Biochemist: Our target is Txe, the toxin half of a plasmid-borne bacterial toxin-antitoxin pair. Target sequence: MIEIFWGDYFKKRYKKWFQKNQNLANIFEMRVTEFSTNPFNPVLKTHSLSGRLSGCWAFRINYKFRIIFRFLDENKTKVQLIDIGSHGEVY
The binder is a nanobody, numbered straight along its chain. Starting design: QVQLAESGGGLVQAGGSLRLSCAASGRISSLSVMGWFRQAPGKERDFVAGIDLAIDFTYYADSVKGRFTITRDNYKNTLYLQMDSLKPEDTAVYYCKGLNLGVGGSYVYEVWGQGTLVTVSS
How does it sit?

Structural biologist: CDR2 lies against the toxin's helices, with Asp52 hydrogen-bonded to Tyr14, Ile55 on Lys15 and Phe18, and Tyr59 near Phe18, Ala25 and Glu29. CDR3 runs along the toxin's first strand and reaches the helix around Glu29 to Ser36. Val33 of CDR1 also touches Glu29. All of this, poses and rankings alike, is computed from modeled structures, and no experiment has tested it.

Biochemist: Take Tyr107 in CDR3, which rests on the toxin's Met1, Ile2 and Glu3. What does p.Tyr107Phe do?

Structural biologist: It is predicted to be harmless, ranking level with the start, which stays the running best. Phe107 touches the same three residues. The mutation removes only a hydroxyl, so the aromatic ring probably does most of the work here.

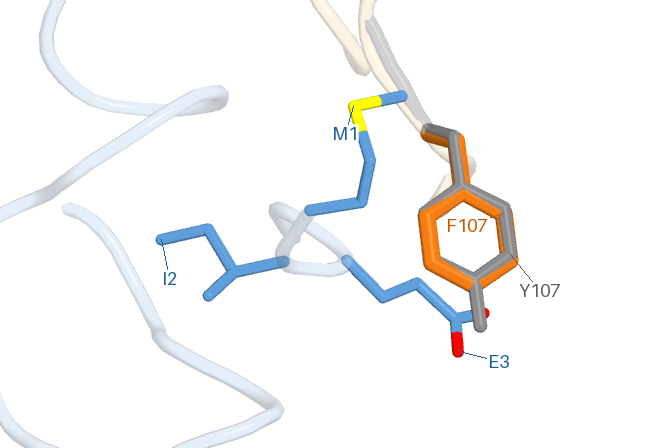
Close-up of p.Tyr107Phe, with the old side chain in gray, the new one in orange and the toxin's Met1, Ile2 and Glu3 in blue. These views use one predicted model apiece and draw its polar contacts as dashes; the text follows the consensus of the predictions, so the two can differ.

Biochemist: And the double mutant p.Leu101Val/p.Glu110Ile, also in CDR3?

Structural biologist: This one is predicted to be strongly harmful, so the start is kept. Leu101 packs against the toxin's Glu29 and Val32, and its backbone hydrogen-bonds to Trp6; Glu110 only grazes Thr33. In the mutant the model finds no placement it trusts, so there are no new contacts to read. Valine's shorter side chain may fill the Leu101 site poorly, but the pair doesn't show which mutation does the damage.

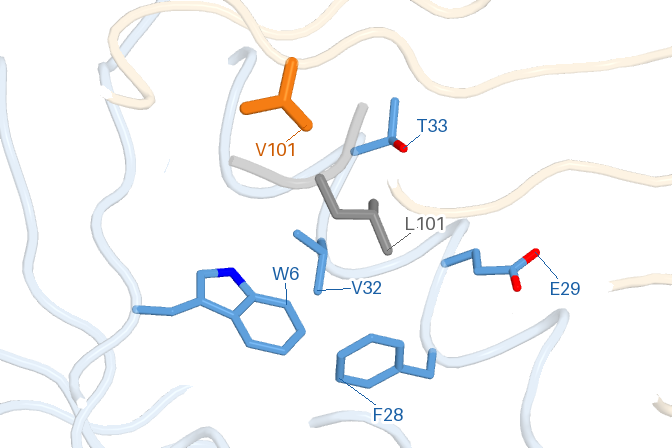
Close-up of p.Leu101Val, laid onto the earlier design's pose, with the toxin's Trp6, Phe28, Glu29, Val32 and Thr33.

Biochemist: What about p.Leu101Met, at that same position?

Structural biologist: It is expected neither to help nor to hurt, and the running best is unchanged. Met101 keeps the backbone hydrogen bond to the toxin's Trp6 and still packs on Glu29, trading Val32 for Trp6 and Phe28. Methionine is also long and nonpolar, which probably explains the tolerance.

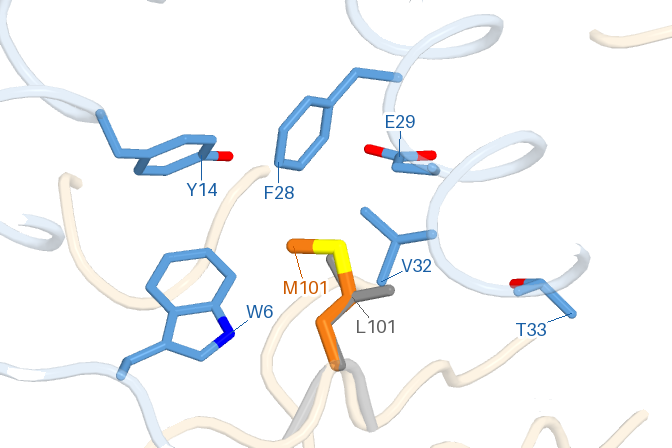
Close-up of p.Leu101Met, with the toxin's Trp6, Tyr14, Phe28, Glu29, Val32 and Thr33.

Biochemist: Next door is Gly102, in light contact with the toxin's Ile4, Phe5 and Trp6. How does p.Gly102Leu rank?

Structural biologist: Far worse than the running best, so glycine stays. The modeled complex loses its dependable arrangement. The likely reason is size: leucine puts a bulky side chain where glycine has none, close to the toxin's strand.

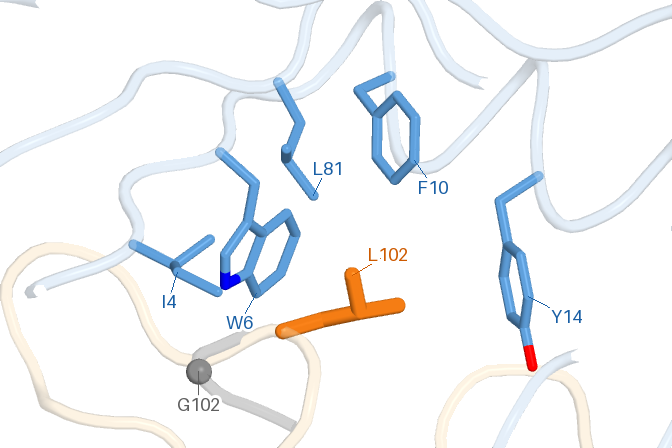
Close-up of p.Gly102Leu, with the toxin's Ile4, Trp6, Phe10, Tyr14 and Leu81.

Biochemist: Over to CDR2, where Phe57 packs on the toxin's Phe18 and Gln22. What of p.Phe57Lys?

Structural biologist: The mutant ranks better and becomes the running best. Lys57 gives up Gln22 but still lies on Phe18, while Ile55 now also reaches Tyr14. Lysine's long carbon chain can cover an aromatic ring while its charge stays in water, which may be why the swap suits this spot. One feature looks unfavorable: Asp52 now sits close to the toxin's Glu29, and both are negative.

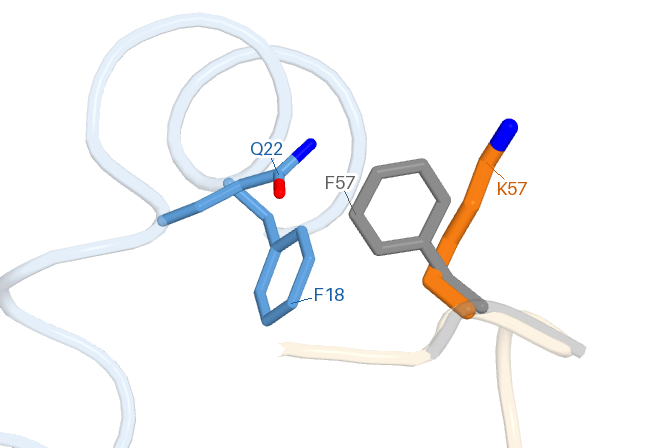
Close-up of p.Phe57Lys, with the toxin's Phe18 and Gln22.

Biochemist: With Lys57 in place, consider p.Ser32Asp in CDR1.

Structural biologist: It is predicted to be strongly harmful and is dropped. Ser32 has no steady contact with the toxin, and the mutant yields no reliable pose, so the contacts don't explain the loss.

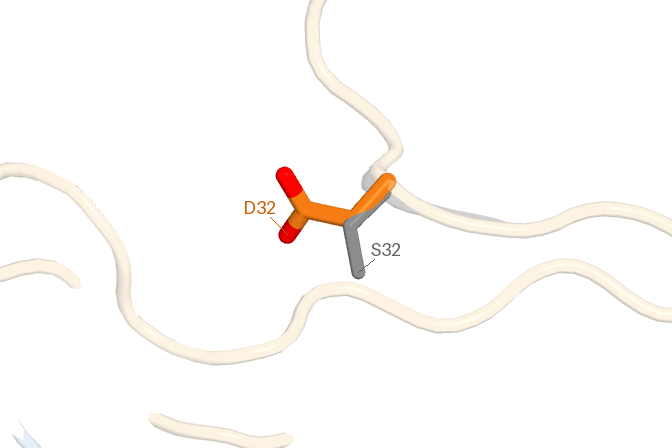
Close-up of p.Ser32Asp, laid onto the earlier design's pose, with no toxin residue close enough to be drawn.

Biochemist: Phe107 comes up again, this time with its neighbor: p.Tyr107Phe/p.Val108Ala.

Structural biologist: That mutant ranks far worse, and the running best stands. Beforehand, Tyr107 covers the toxin's Met1, Ile2 and Glu3, and Val108 packs on Ile4, Thr33 and Ser36. Afterwards neither residue can be placed with confidence. Phe107 alone is harmless in the starting design, so suspicion falls on Ala108, which is smaller and covers less, or on the combination. The pair can't settle it.

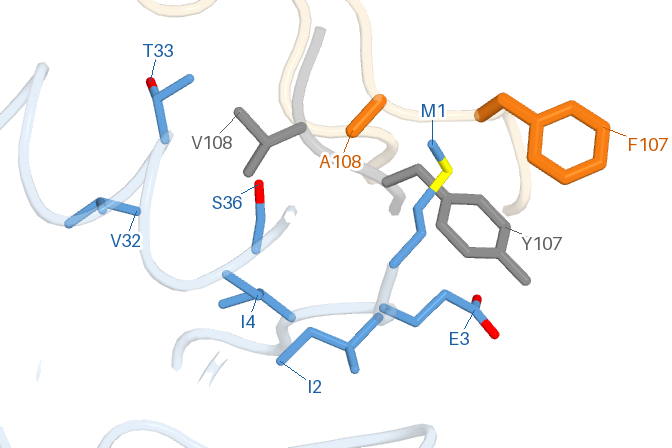
Close-up of p.Tyr107Phe/p.Val108Ala, laid onto the earlier design's pose, with the toxin's Met1, Ile2, Glu3, Ile4, Val32, Thr33 and Ser36.

Biochemist: Tyr59, at the end of CDR2, touches the toxin's Phe18, Ala25 and Glu29 and hydrogen-bonds to Glu29. What does p.Tyr59Pro do?

Structural biologist: It is expected to be a much weaker binder, so Tyr59 remains. Proline has neither the aromatic ring nor the hydroxyl, so it can't replace those contacts, and the model no longer holds a convincing pose.

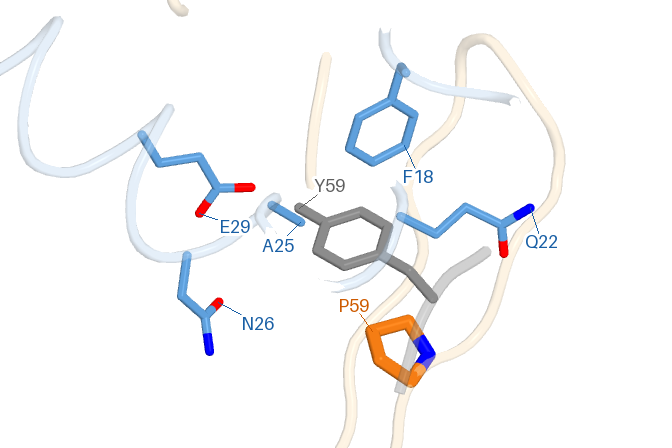
Close-up of p.Tyr59Pro, with the toxin's Phe18, Gln22, Ala25, Asn26 and Glu29.

Biochemist: Then p.Ala54Val/p.Tyr107Phe, one mutation in CDR2 and one in CDR3?

Structural biologist: Together they are predicted to be harmless, and the running best is unchanged. Val54 only brushes the toxin's Trp6, where Ala54 had no steady contact, and Phe107 keeps Met1, Ile2 and Glu3. Elsewhere, Leu101 gains Trp6, Gly105 gains a backbone hydrogen bond to Ile4, and Asp52 is no longer crowded against Glu29. Those apparent gains don't lift the ranking, and the contacts don't say why.

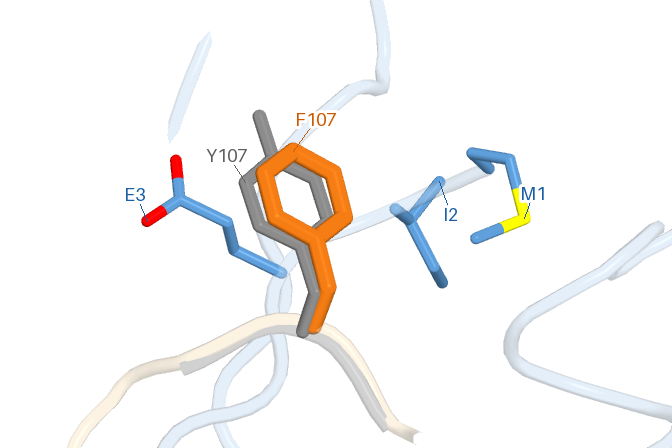
Close-up of p.Tyr107Phe from this double mutant, with the toxin's Met1, Ile2 and Glu3.

Biochemist: How about p.Leu99Pro/p.Tyr107Lys, both in CDR3?

Structural biologist: The mutant ranks far worse and is set aside. Leu99 packs on the toxin's Glu29 and Tyr107 on Met1, Ile2 and Glu3, and the model gives no trustworthy position for either replacement. Lysine lacks the ring that tyrosine and phenylalanine share, and proline stiffens the loop. Either could be to blame.

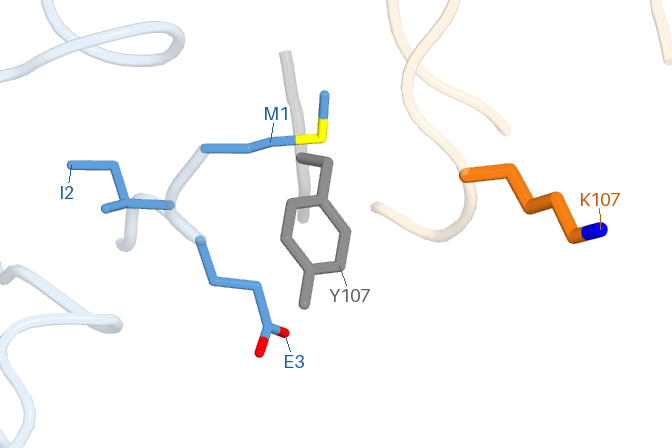
Close-up of p.Tyr107Lys, laid onto the earlier design's pose, with the toxin's Met1, Ile2 and Glu3.

Biochemist: Ser106 pairs with the toxin's Ile4, backbone to backbone. What happens with p.Ser106Gly?

Structural biologist: It is predicted to be helpful and is carried forward with Lys57. Gly106 keeps the same backbone hydrogen bond, which never needed the serine side chain. Asp52 also moves out of its close approach to the toxin's Glu29, and less repulsion between like charges may contribute.

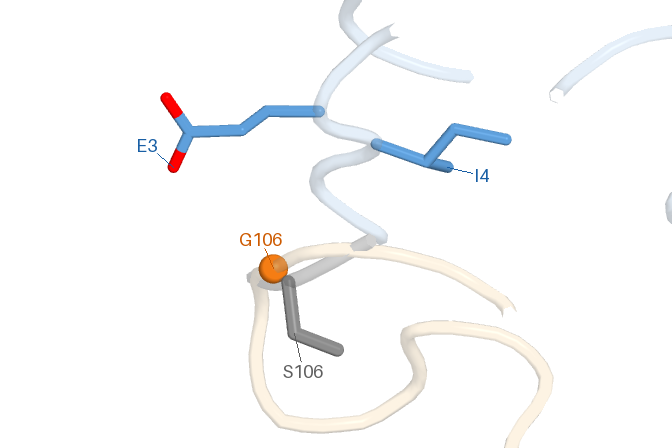
Close-up of p.Ser106Gly, with the toxin's Glu3 and Ile4.

Biochemist: On that background, p.Thr58Ile in CDR2?

Structural biologist: The prediction is neutral, and Thr58 stays. Either residue only grazes the toxin's Gln22, so there is little to win or lose. Framework Phe37 picks up Asn26, while Tyr59 stops packing on Glu29.

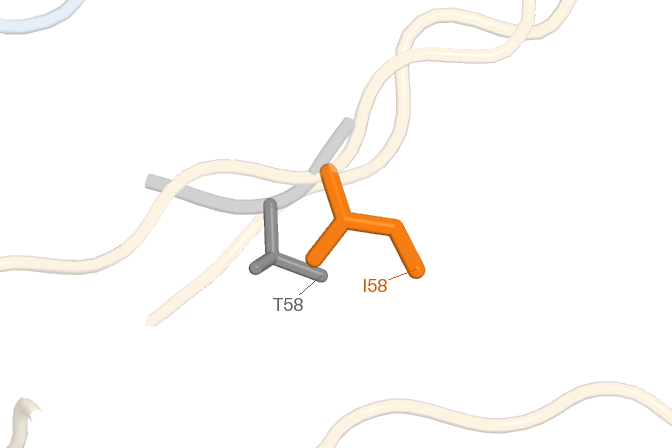
Close-up of p.Thr58Ile, with no toxin residue close enough to be drawn.

Biochemist: Now two tyrosines at once, p.Ile55Tyr/p.Leu101Tyr.

Structural biologist: They are expected to hurt badly, and the running best holds. Ile55 sits on the toxin's Lys15 and Phe18; Leu101 sits on Phe28, Glu29 and Val32, with its backbone bonded to Trp6. The mutant has no dependable pose. Tyrosine is bulkier and more polar than either residue it replaces, which may not suit these sites, though the two effects can't be separated.

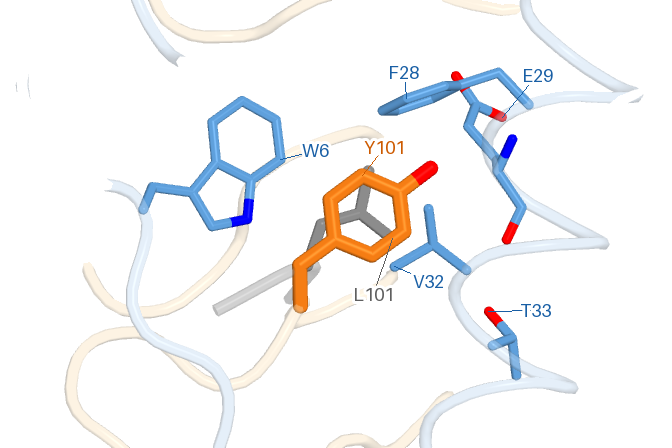
Close-up of p.Leu101Tyr, laid onto the earlier design's pose, with the toxin's Trp6, Phe28, Glu29, Val32 and Thr33.

Biochemist: Ala108 returns with a new partner in p.Leu99Val/p.Val108Ala. How does it fare?

Structural biologist: This mutant ranks better and is the new running best, so both mutations are kept. Val99 still packs on the toxin's Glu29. Ala108 packs on Val32 and Thr33, and its backbone hydrogen-bonds to Ser36. The binder's Lys97 also forms a salt bridge with Glu29, a pairing of opposite charges that may help, although Tyr59 loses its packing there. So Ala108 is not harmful in every setting, but the pair doesn't reveal which mutation brings the benefit.

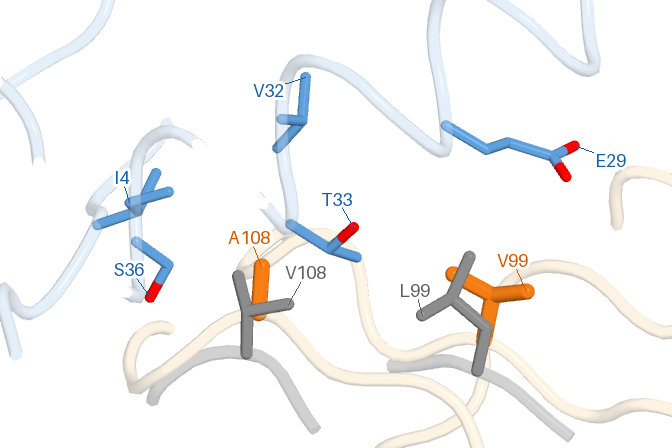
Close-up of p.Leu99Val/p.Val108Ala, with the toxin's Ile4, Glu29, Val32, Thr33 and Ser36.

Biochemist: What about p.Asp52Asn/p.Tyr107Phe on this version?

Structural biologist: It is predicted to be strongly harmful, and neither mutation is kept. Asp52 had hydrogen-bonded to the toxin's Tyr14; Asn52 packs on Thr33 instead. Phe107 leaves Met1, Ile2 and Glu3 for Lys15. With both loops meeting different residues, the binder seems to sit differently on the toxin. Why this pair provokes that, the contacts don't show.

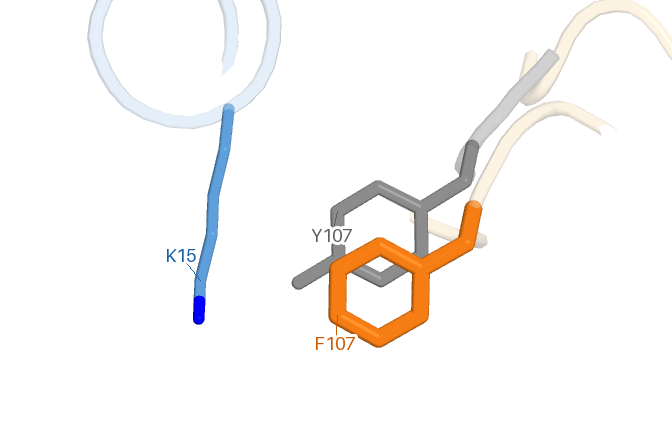
Close-up of p.Tyr107Phe, with the old binder laid onto the new pose and the toxin's Lys15.

Biochemist: And p.Ile55Leu/p.Glu110Ala?

Structural biologist: No real change is predicted, so the running best stays. Leu55 keeps the toxin's Lys15 and Phe18 but loses Tyr14, and Ala110 grazes Thr33 just as Glu110 did. Asp52 shifts its packing from Tyr14 to Phe18, and the salt bridge from Lys97 to Glu29 disappears. Leucine matches isoleucine in size and greasiness, which fits the mild result.

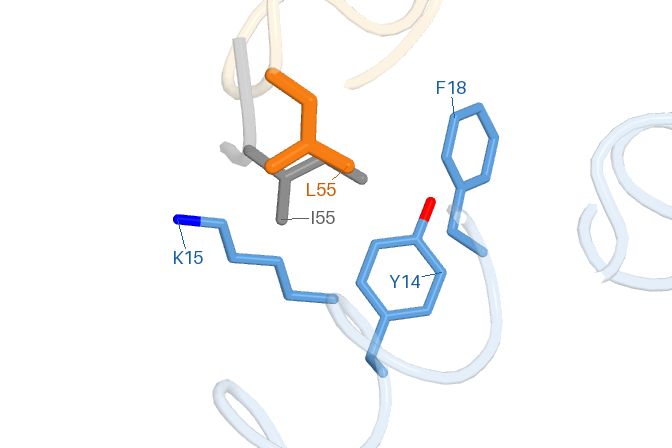
Close-up of p.Ile55Leu, with the toxin's Tyr14, Lys15 and Phe18.

Biochemist: Consider p.Asp52Asn/p.Ala54Val, both in CDR2.

Structural biologist: The pair is expected to help and is carried forward. Asn52 keeps the hydrogen bond to the toxin's Tyr14 and packs on Phe18. Val54 packs on Lys11 and Tyr14, where Ala54 only grazed Lys11. Valine's larger nonpolar surface may account for part of the gain, which outweighs the loss of Tyr59's hydrogen bond to Glu29. The credit belongs to the pair, since neither mutation is tested alone.

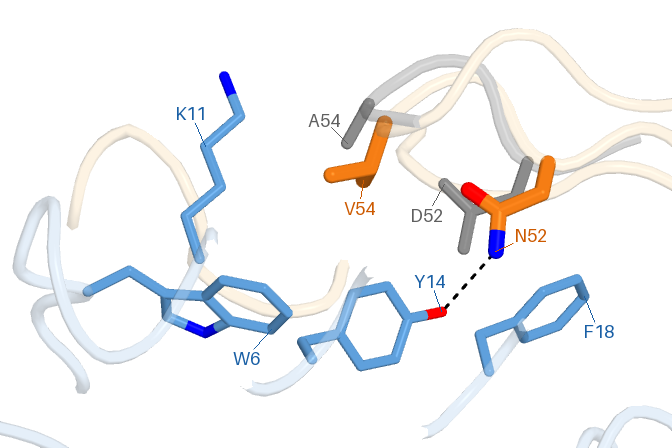
Close-up of p.Asp52Asn/p.Ala54Val, with the toxin's Trp6, Lys11, Tyr14 and Phe18.

Biochemist: Where does the series end up?

Structural biologist: That mutant is the best overall, and is predicted to be a far stronger binder than the start. It carries p.Asp52Asn/p.Ala54Val/p.Phe57Lys/p.Leu99Val/p.Ser106Gly/p.Val108Ala. Final design: QVQLAESGGGLVQAGGSLRLSCAASGRISSLSVMGWFRQAPGKERDFVAGINLVIDKTYYADSVKGRFTITRDNYKNTLYLQMDSLKPEDTAVYYCKGVNLGVGGGYAYEVWGQGTLVTVSS

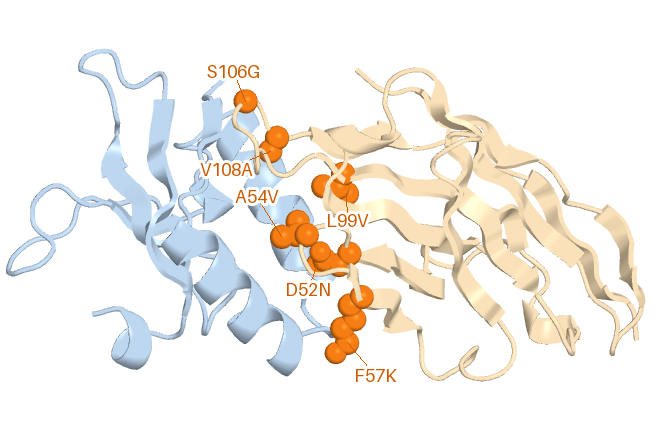
The whole final complex, with the toxin in pale blue, the binder in pale orange and the side chains that differ from the start as orange spheres.

Biochemist: So what does this toxin want from a binder?

Structural biologist: In CDR2, the predictions favor a medium-sized nonpolar residue at 55, isoleucine or leucine, over the toxin's Lys15 and Phe18. They favor lysine at 57 and tyrosine, not proline, at 59. Asn52 with Val54 does well against Tyr14, Phe18 and Lys11, yet Asn52 with Phe107 does badly, so asparagine's value depends on its company.

In CDR3, they favor leucine or methionine at 101, and glycine at 102 and 106, where the backbone lies near the toxin's first strand. An aromatic residue suits 107. Tyrosine is the safer choice, because phenylalanine is harmless alone but appears in two failed pairs. Val99 with Ala108 is favored beside Glu29, Val32 and Thr33, and leaves Lys97 free to pair with Glu29.

As for what to avoid, bulk at 102 and aspartate at 32 each fail alone. Valine or tyrosine at 101, tyrosine at 55, proline at 99 and lysine at 107 all appear in failed pairs, so they are suspects rather than proven faults. Positions 58 and 110 touch little: isoleucine at 58 is neutral, as is alanine at 110 alongside Leu55.